User: The target is a PIN domain-containing protein from Treponema: MNGNILDTNIIIHILKGDSIVAGEAKKAGLIYIPVIVLGELMFGAEKSNLKQSNKEKYLRFCLSYPLLDVTRDVAQKYGKLKNILQTNGDILPENDIWISAIAITNEMTIITKDKHFERIPDLRIIKL

The starting binder is a nanobody: EVQLVESGGGLVQAGGSLRLSCVASGITIEESQMAWYRQPPGNERDWVATIHGDQTGYADSVKGRFTVSRDNAKNTLYLQMNSLEPEDTATYYCWDSEAFIWGQGTLVTVSS

Predicted complex (target, then binder):
Amino acid sequence: MNGNILDTNIIIHILKGDSIVAGEAKKAGLIYIPVIVLGELMFGAEKSNLKQSNKEKYLRFCLSYPLLDVTRDVAQKYGKLKNILQTNGDILPENDIWISAIAITNEMTIITKDKHFERIPDLRIIKL
Amino acid sequence: EVQLVESGGGLVQAGGSLRLSCVASGITIEESQMAWYRQPPGNERDWVATIHGDQTGYADSVKGRFTVSRDNAKNTLYLQMNSLEPEDTATYYCWDSEAFIWGQGTLVTVSS
Repeated sequence: MNGNILDTNIIIHILKGDSIVAGEAKKAGLIYIPVIVLGELMFGAEKSNLKQSNKEKYLRFCLSYPLLDVTRDVAQKYGKLKNILQTNGDILPENDIWISAIAITNEMTIITKDKHFERIPDLRIIKL
Repeated sequence: EVQLVESGGGLVQAGGSLRLSCVASGITIEESQMAWYRQPPGNERDWVATIHGDQTGYADSVKGRFTVSRDNAKNTLYLQMNSLEPEDTATYYCWDSEAFIWGQGTLVTVSS
């Protein structure tokens, strides 16, 4: 086990001052950020009334932690996961499948509030 | 006031070693995730190594050559850099997740 990743919702909670979520993330150990999660935050900033301010805030937070990229191995894992989920009739947002592929490939735990991740085989989860 | 102060940079020949220090004041670093980043001349700041408790992580480019460690009694973060290469030339920065701050940096120059 090489660390923990934060999903987008967890980062939003931390940045809004949720001390319980921040404390639980700190207790888990090393934090990494998937590049897909940064992409979701950048999209959120583009939609907002305070585009530049939100971009700066999200970049400052995310670039202070190691970023995890979509690699060839991650892409291979994604393909396998998507097929398993489709065969089982489990429907998840595409980004959650990519984030899970990053986590599994890097042997990391996802910290999340989202029950969707429980459907993904071999995924380690800290559910807040 | 919270401060991080890096030191230990300098000029070194390729193949050499340096140890960087980051002394924290105004905070206790024992429970925080801390990291080393570096900014090569004319480039963006890149992650180098991170530590939280007993867990460590390294960028692929430094794995096996650099070691991050912490002395909680001295409230100090270290980066041991061995087998230095010219590509390691950069200003090295210390970062702390609890204070969410950067130090001022220490310059490492690796010559051929």

Where is the site?

Advisor: It spans the target's helical Ala25, Lys26, Arg60 and Cys62 to Ser64, plus loop residues Met1, Ala28 to Tyr32, Tyr65 and Pro66. Numbering is sequential along each chain, without an antibody scheme. All structures and binding effects here are computed, and none is measured.

User: Each nanobody mutant is compared with the incumbent, the best design so far. What does Gln55 to Glu in CDR2 do?

Advisor: Gln55 rests against target Leu30 and hydrogen-bonds to its backbone. The predicted effect is neutral, so the starting design stays. Glu keeps both contacts, as might be expected from its similar shape.

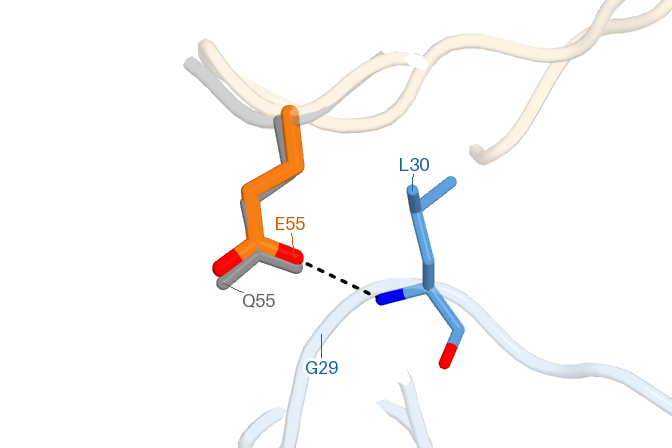
Gln55 to Glu near Gly29 and Leu30, with the old side chain gray, the new one orange and target residues blue. The close-ups each come from a single predicted structure, whose polar contacts are dashed; the description keeps to bonds found in a majority of the models.

User: What about Gly57 to Ser in CDR2 with Glu98 to Phe in CDR3?

Advisor: Gly57 grazes target Leu30 and Tyr32, while Glu98 forms a salt bridge with target Lys26. The predicted effect is strongly negative. No reliable pose emerges, and the two mutations' roles cannot be separated.

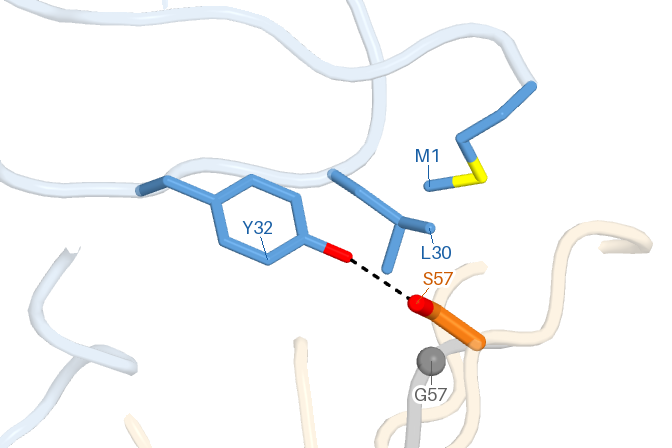
Gly57 to Ser near target Met1, Leu30 and Tyr32.

User: And Gly57 to Ala alone, at that same light contact?

Advisor: The predicted effect is negative. Ala packs against target Tyr32, so the added contact brings no benefit. Perhaps this spot needs glycine's small size or backbone freedom.

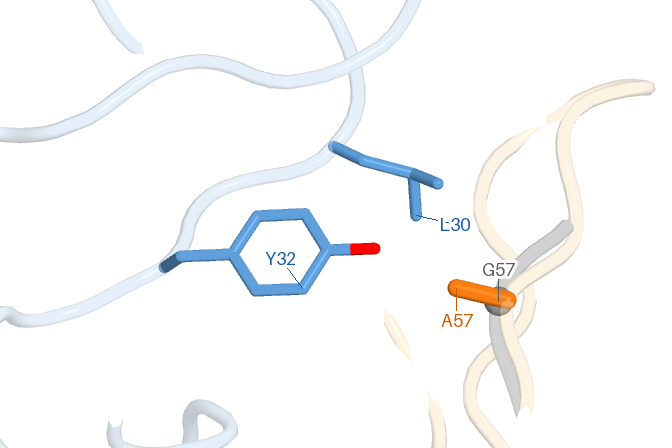
Gly57 to Ala near target Leu30 and Tyr32.

User: How does Glu98 to Tyr fare, where the acid pairs with target Lys26?

Advisor: It has a negative predicted effect. The ring lies against Lys26 but cannot form a salt bridge, which probably accounts for the cost.

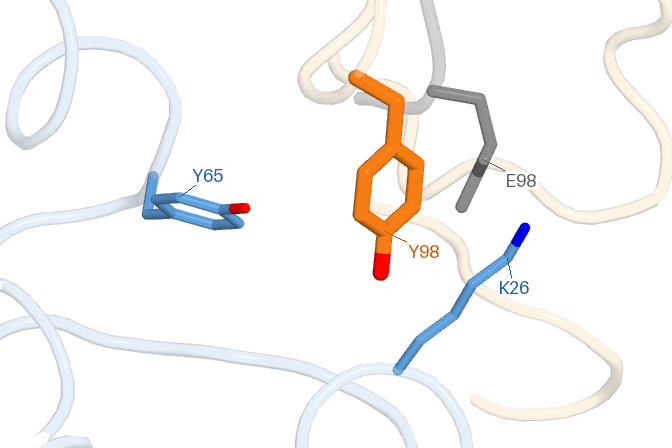
Glu98 to Tyr near target Lys26 and Tyr65.

User: What happens with His52 to Lys and Gln55 to Glu together?

Advisor: His52, in CDR2, touches target Lys26, Gly29 and Leu30 and hydrogen-bonds to the Gly29 backbone, while Gln55 holds Leu30. The predicted effect is positive, and this mutant becomes the incumbent.

Lys52 hydrogen-bonds to the backbone of target Ala25, Lys26, Ala28 and Gly29, and Glu55 keeps its Leu30 contacts. Since Glu55 alone is neutral, the lysine is the likely cause. Its charged amine suits the carbonyl oxygens exposed where a helix ends.

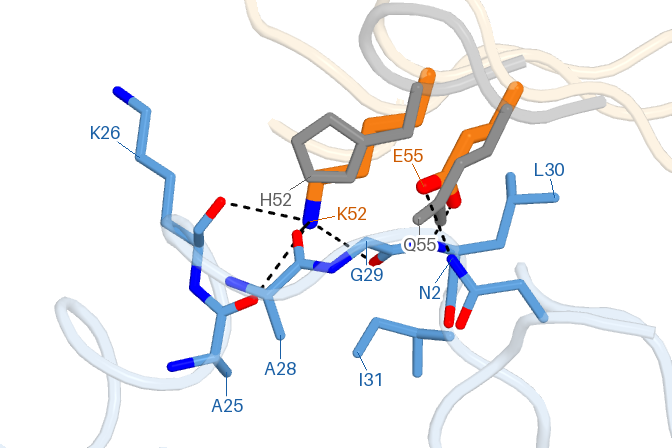
His52 to Lys and Gln55 to Glu near target Ala25, Lys26 and Ala28 to Leu30.

User: What does Glu98 to Asp do in this incumbent?

Advisor: Here Glu98 simply packs against target Lys26. The predicted effect is neutral, so Glu stays. Asp forms a salt bridge with Lys26, while small contacts shift elsewhere, including loss of binder Lys52's bond to target Ala25. Either acid seems acceptable.

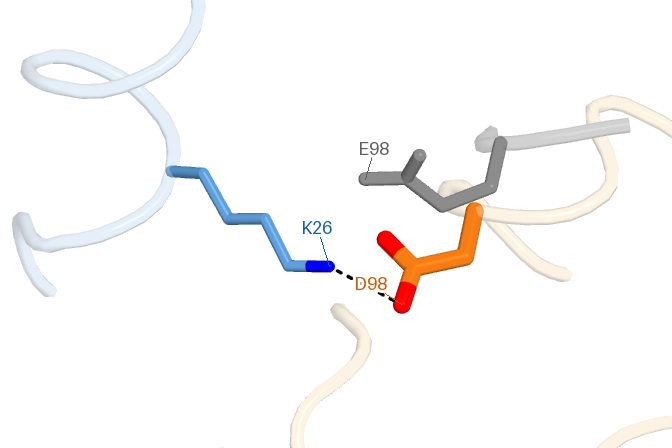
Glu98 to Asp near target Lys26.

User: How about Glu55 to Asp with Phe100 to Asn?

Advisor: Glu55 hydrogen-bonds to target Leu30's backbone. Phe100, in CDR3, lies against target Arg60 and Phe61 and bonds to Arg60 through its own backbone. Together the mutations have a negative predicted effect. Asp55 still touches Leu30 but loses the bond, and Asn100 only brushes target Ser64. Either mutation could be responsible.

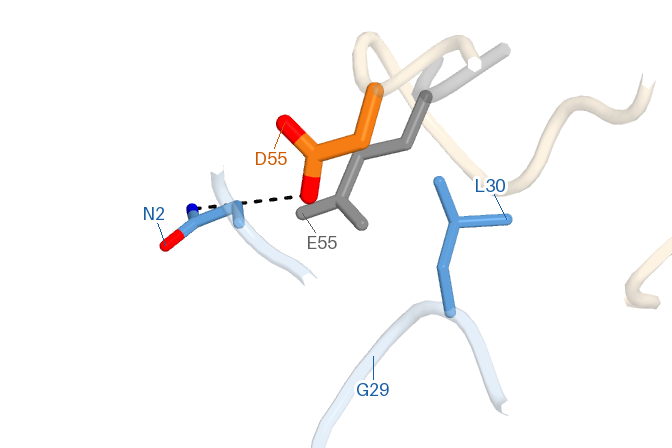
Glu55 to Asp near target Asn2, Gly29 and Leu30.

User: What if Glu55, bonded to target Leu30, goes to Arg?

Advisor: The predicted effect is negligible, and Glu stays. Arg packs on target Gly29 and Leu30 without the hydrogen bond, suggesting that neither the bond nor a particular charge is essential here.

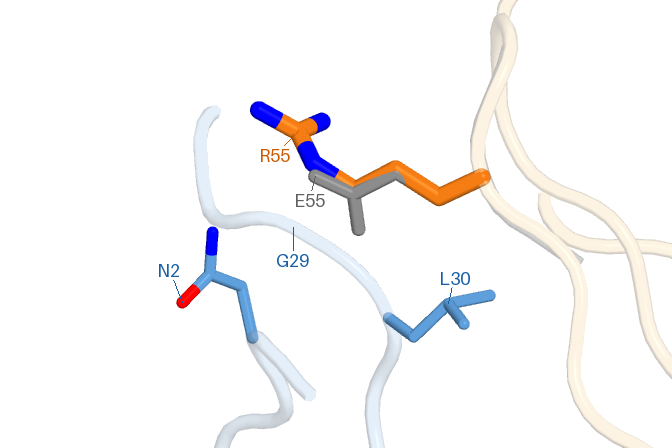
Glu55 to Arg near target Asn2, Gly29 and Leu30.

User: And Glu31 to Gly in CDR1?

Advisor: Binder Glu31 only skims target Lys26. The predicted effect is neutral, leaving the incumbent in place. Gly makes no lasting contact, so the original side chain probably contributes little.

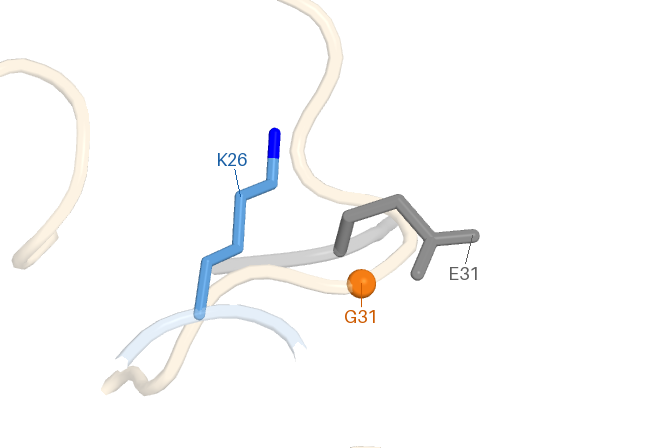
Glu31 to Gly near target Lys26.

User: What about Ser97 to Asn in CDR3?

Advisor: Ser97 sits against target Tyr65. Swapping it has a neutral predicted effect, and Ser stays. Asn only grazes target Ser64 and Tyr65, so close packing here seems dispensable.

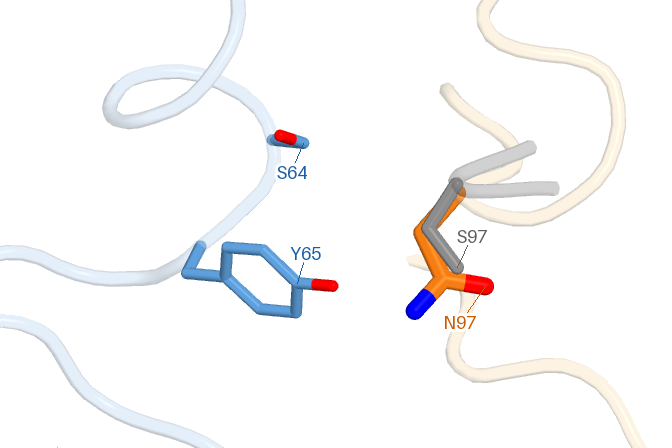
Ser97 to Asn near target Ser64 and Tyr65.

User: What comes of Lys52 to Met with Glu98 to Leu?

Advisor: Lys52 bonds to the target backbone between Ala25 and Gly29, and Glu98 touches Lys26. The predicted effect is strongly negative. Met52 packs on Lys26, Gly29 and Leu30 but cannot donate hydrogen bonds, while Leu98 meets Lys26 without a charge. Both losses plausibly matter, in unknown shares.

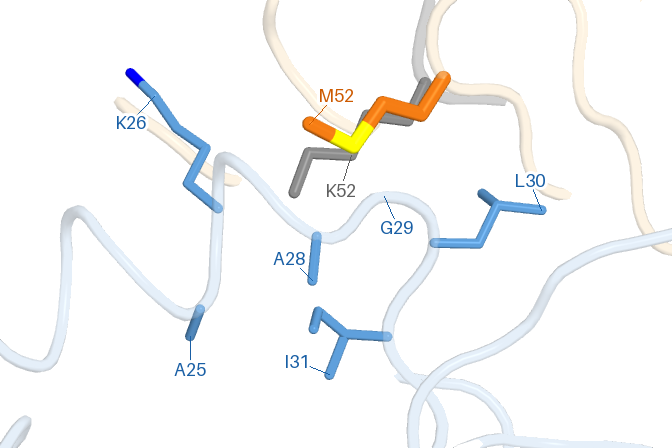
Lys52 to Met near target Ala25, Lys26 and Ala28 to Ile31.

User: And Thr50 to Asp with Ile51 to Ala, both in CDR2?

Advisor: Thr50 lies against target Leu30 and Pro66, and Ile51 hardly reaches Leu30. For this pair the predicted effect is negative. Asp50 gains a hydrogen bond to target Tyr32 but leaves Pro66, while Ala51 remains marginal. Binder Tyr37 and Lys52 each lose a bond to the target backbone. A charge may suit this nonpolar patch poorly, or trimming Ile51 may loosen the nanobody's fold.

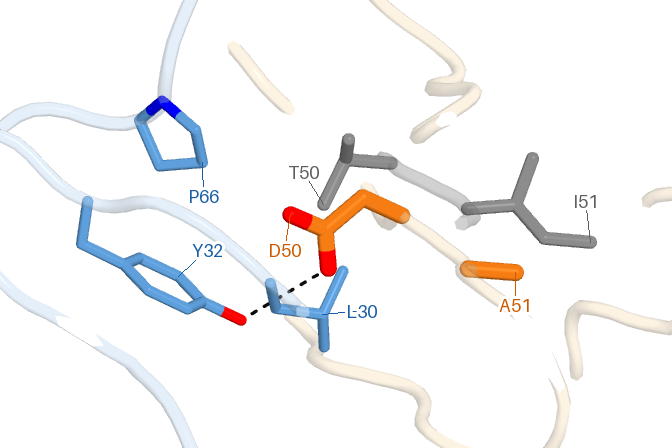
Thr50 to Asp and Ile51 to Ala near target Leu30, Tyr32 and Pro66.

User: How does Lys52 to Phe with Glu98 to Leu fare, again changing the backbone-bonding lysine and the acid beside target Lys26?

Advisor: The predicted effect is large and negative. Phe52 packs on target Lys26, Gly29 and Leu30 without hydrogen bonds, and Leu98 scarcely reaches Lys26. Nonpolar bulk seems a poor substitute for these charged groups, though neither mutation is isolated.

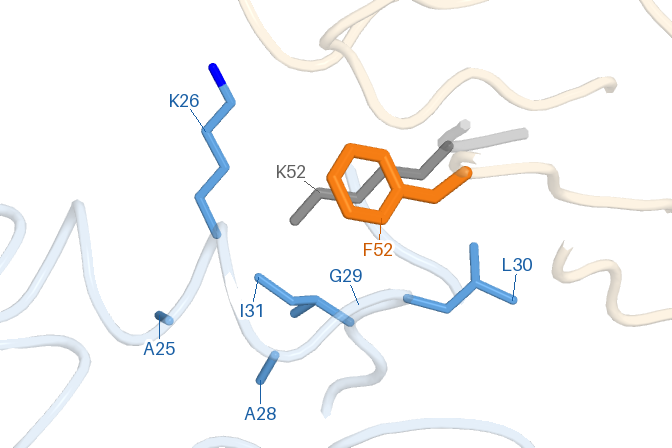
Lys52 to Phe near target Ala25, Lys26 and Ala28 to Ile31.

User: What does Phe100 to Glu do?

Advisor: Phe100 packs on target Arg60 and Phe61, with its backbone bonded to Arg60. The predicted effect is positive, making this mutant the incumbent.

Glu100 keeps the backbone bond and gives up the ring's packing, while binder Trp95 and Trp102 now settle against target Leu63. That repacking may explain the gain. An acid near Arg60 could also help, although no salt bridge appears.

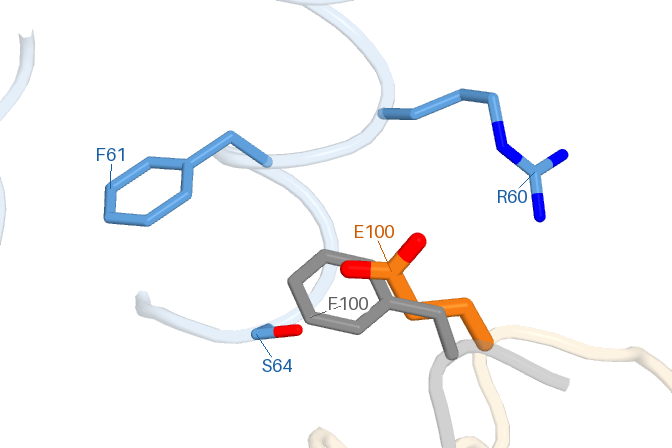
Phe100 to Glu near target Arg60, Phe61 and Ser64.

User: What about Ser97 to Met with Glu100 to Lys?

Advisor: Ser97 now just brushes target Ser64 and Tyr65, and Glu100 has its backbone bond to Arg60. The predicted effect is sharply negative. Met97 packs on target Ser64, Tyr65 and Pro66, but Lys100 has no stable contact, and binder Lys52 loses its bonds to target Ala25 and Gly29. Repulsion from Arg60 or crowding by the methionine could be responsible.

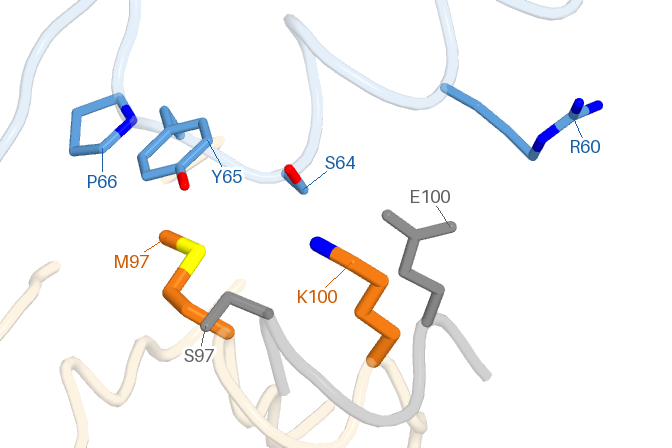
Ser97 to Met and Glu100 to Lys near target Arg60 and Ser64 to Pro66.

User: And Gln33 to Leu in CDR1?

Advisor: Gln33 nestles against target Leu30, Ile31 and Tyr65 and hydrogen-bonds to the Ile31 backbone. This mutation has a strongly negative predicted effect. No dependable pose results. Leucine cannot make that bond, which suggests the amide helps anchor the nanobody.

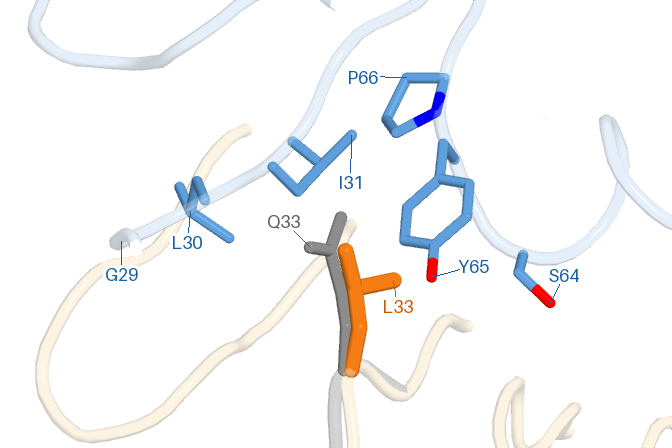
Gln33 to Leu near target Leu30, Ile31 and Tyr65, with the mutant laid onto the incumbent's pose.

User: What happens with Gln33 to Phe and Thr50 to Leu?

Advisor: Gln33 bonds to target Ile31, and Thr50 touches target Leu30 and Pro66. Their replacement has a large negative predicted effect. The nanobody adopts a different pose, with Phe33 against target Leu92, Pro93 and His116, and Leu50 against Pro93. This fits an anchoring role for Gln33, though Leu50 may contribute.

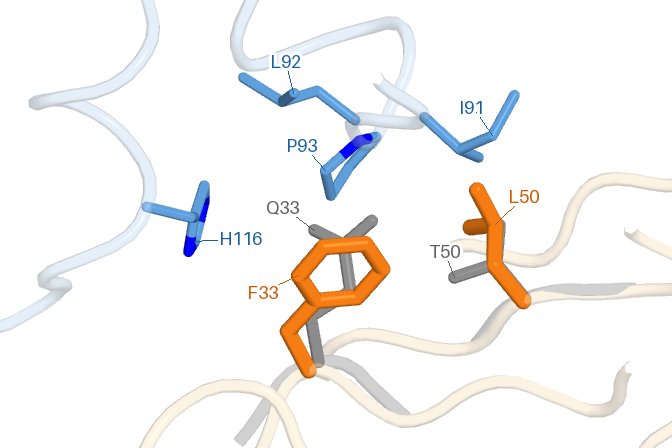
Gln33 to Phe and Thr50 to Leu near target Ile91, Leu92, Pro93 and His116, with the incumbent laid onto the mutant's pose.

User: Which design is best overall?

Advisor: The one carrying His52 to Lys, Gln55 to Glu and Phe100 to Glu. It is predicted to be far better than the start, with a confidently modelled interface.

Its sequence is: EVQLVESGGGLVQAGGSLRLSCVASGITIEESQMAWYRQPPGNERDWVATIKGDETGYADSVKGRFTVSRDNAKNTLYLQMNSLEPEDTATYYCWDSEAEIWGQGTLVTVSS

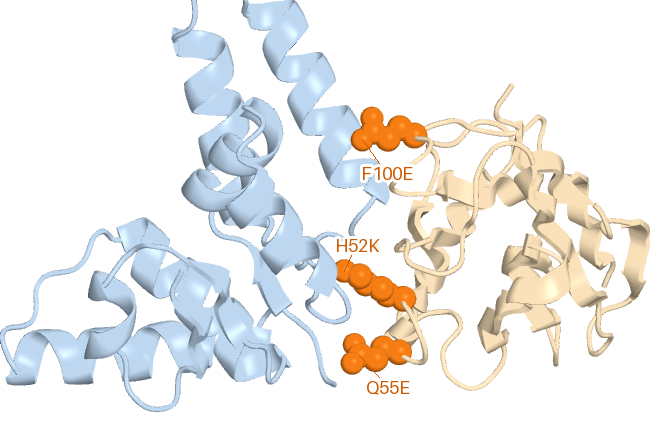
The final complex, with the target pale blue, the binder pale orange and the changed side chains as orange spheres.

User: So what does this target want from a binder?

Advisor: The predictions favor polar side chains that reach its exposed backbone: Gln33 for target Ile31, and Lys52 for the carbonyls between Ala25 and Gly29. They also favor an acid at binder position 98 beside target Lys26, and Glu over Phe at 100 near target Arg60.

Around these, binder Thr50 packs on target Leu30 and Pro66, Trp47 on Pro66, and Tyr37, Trp95 and Trp102 on Leu63. Of those, only Thr50 is varied, and never alone. Binder positions 31, 55 and 97 tolerate some change, while 57 appears to prefer Gly.

The predictions disfavor nonpolar replacements at 33, 52 and 98, and the pairing of Met97 with Lys100. Extra packing does not appear to make up for lost polar partners.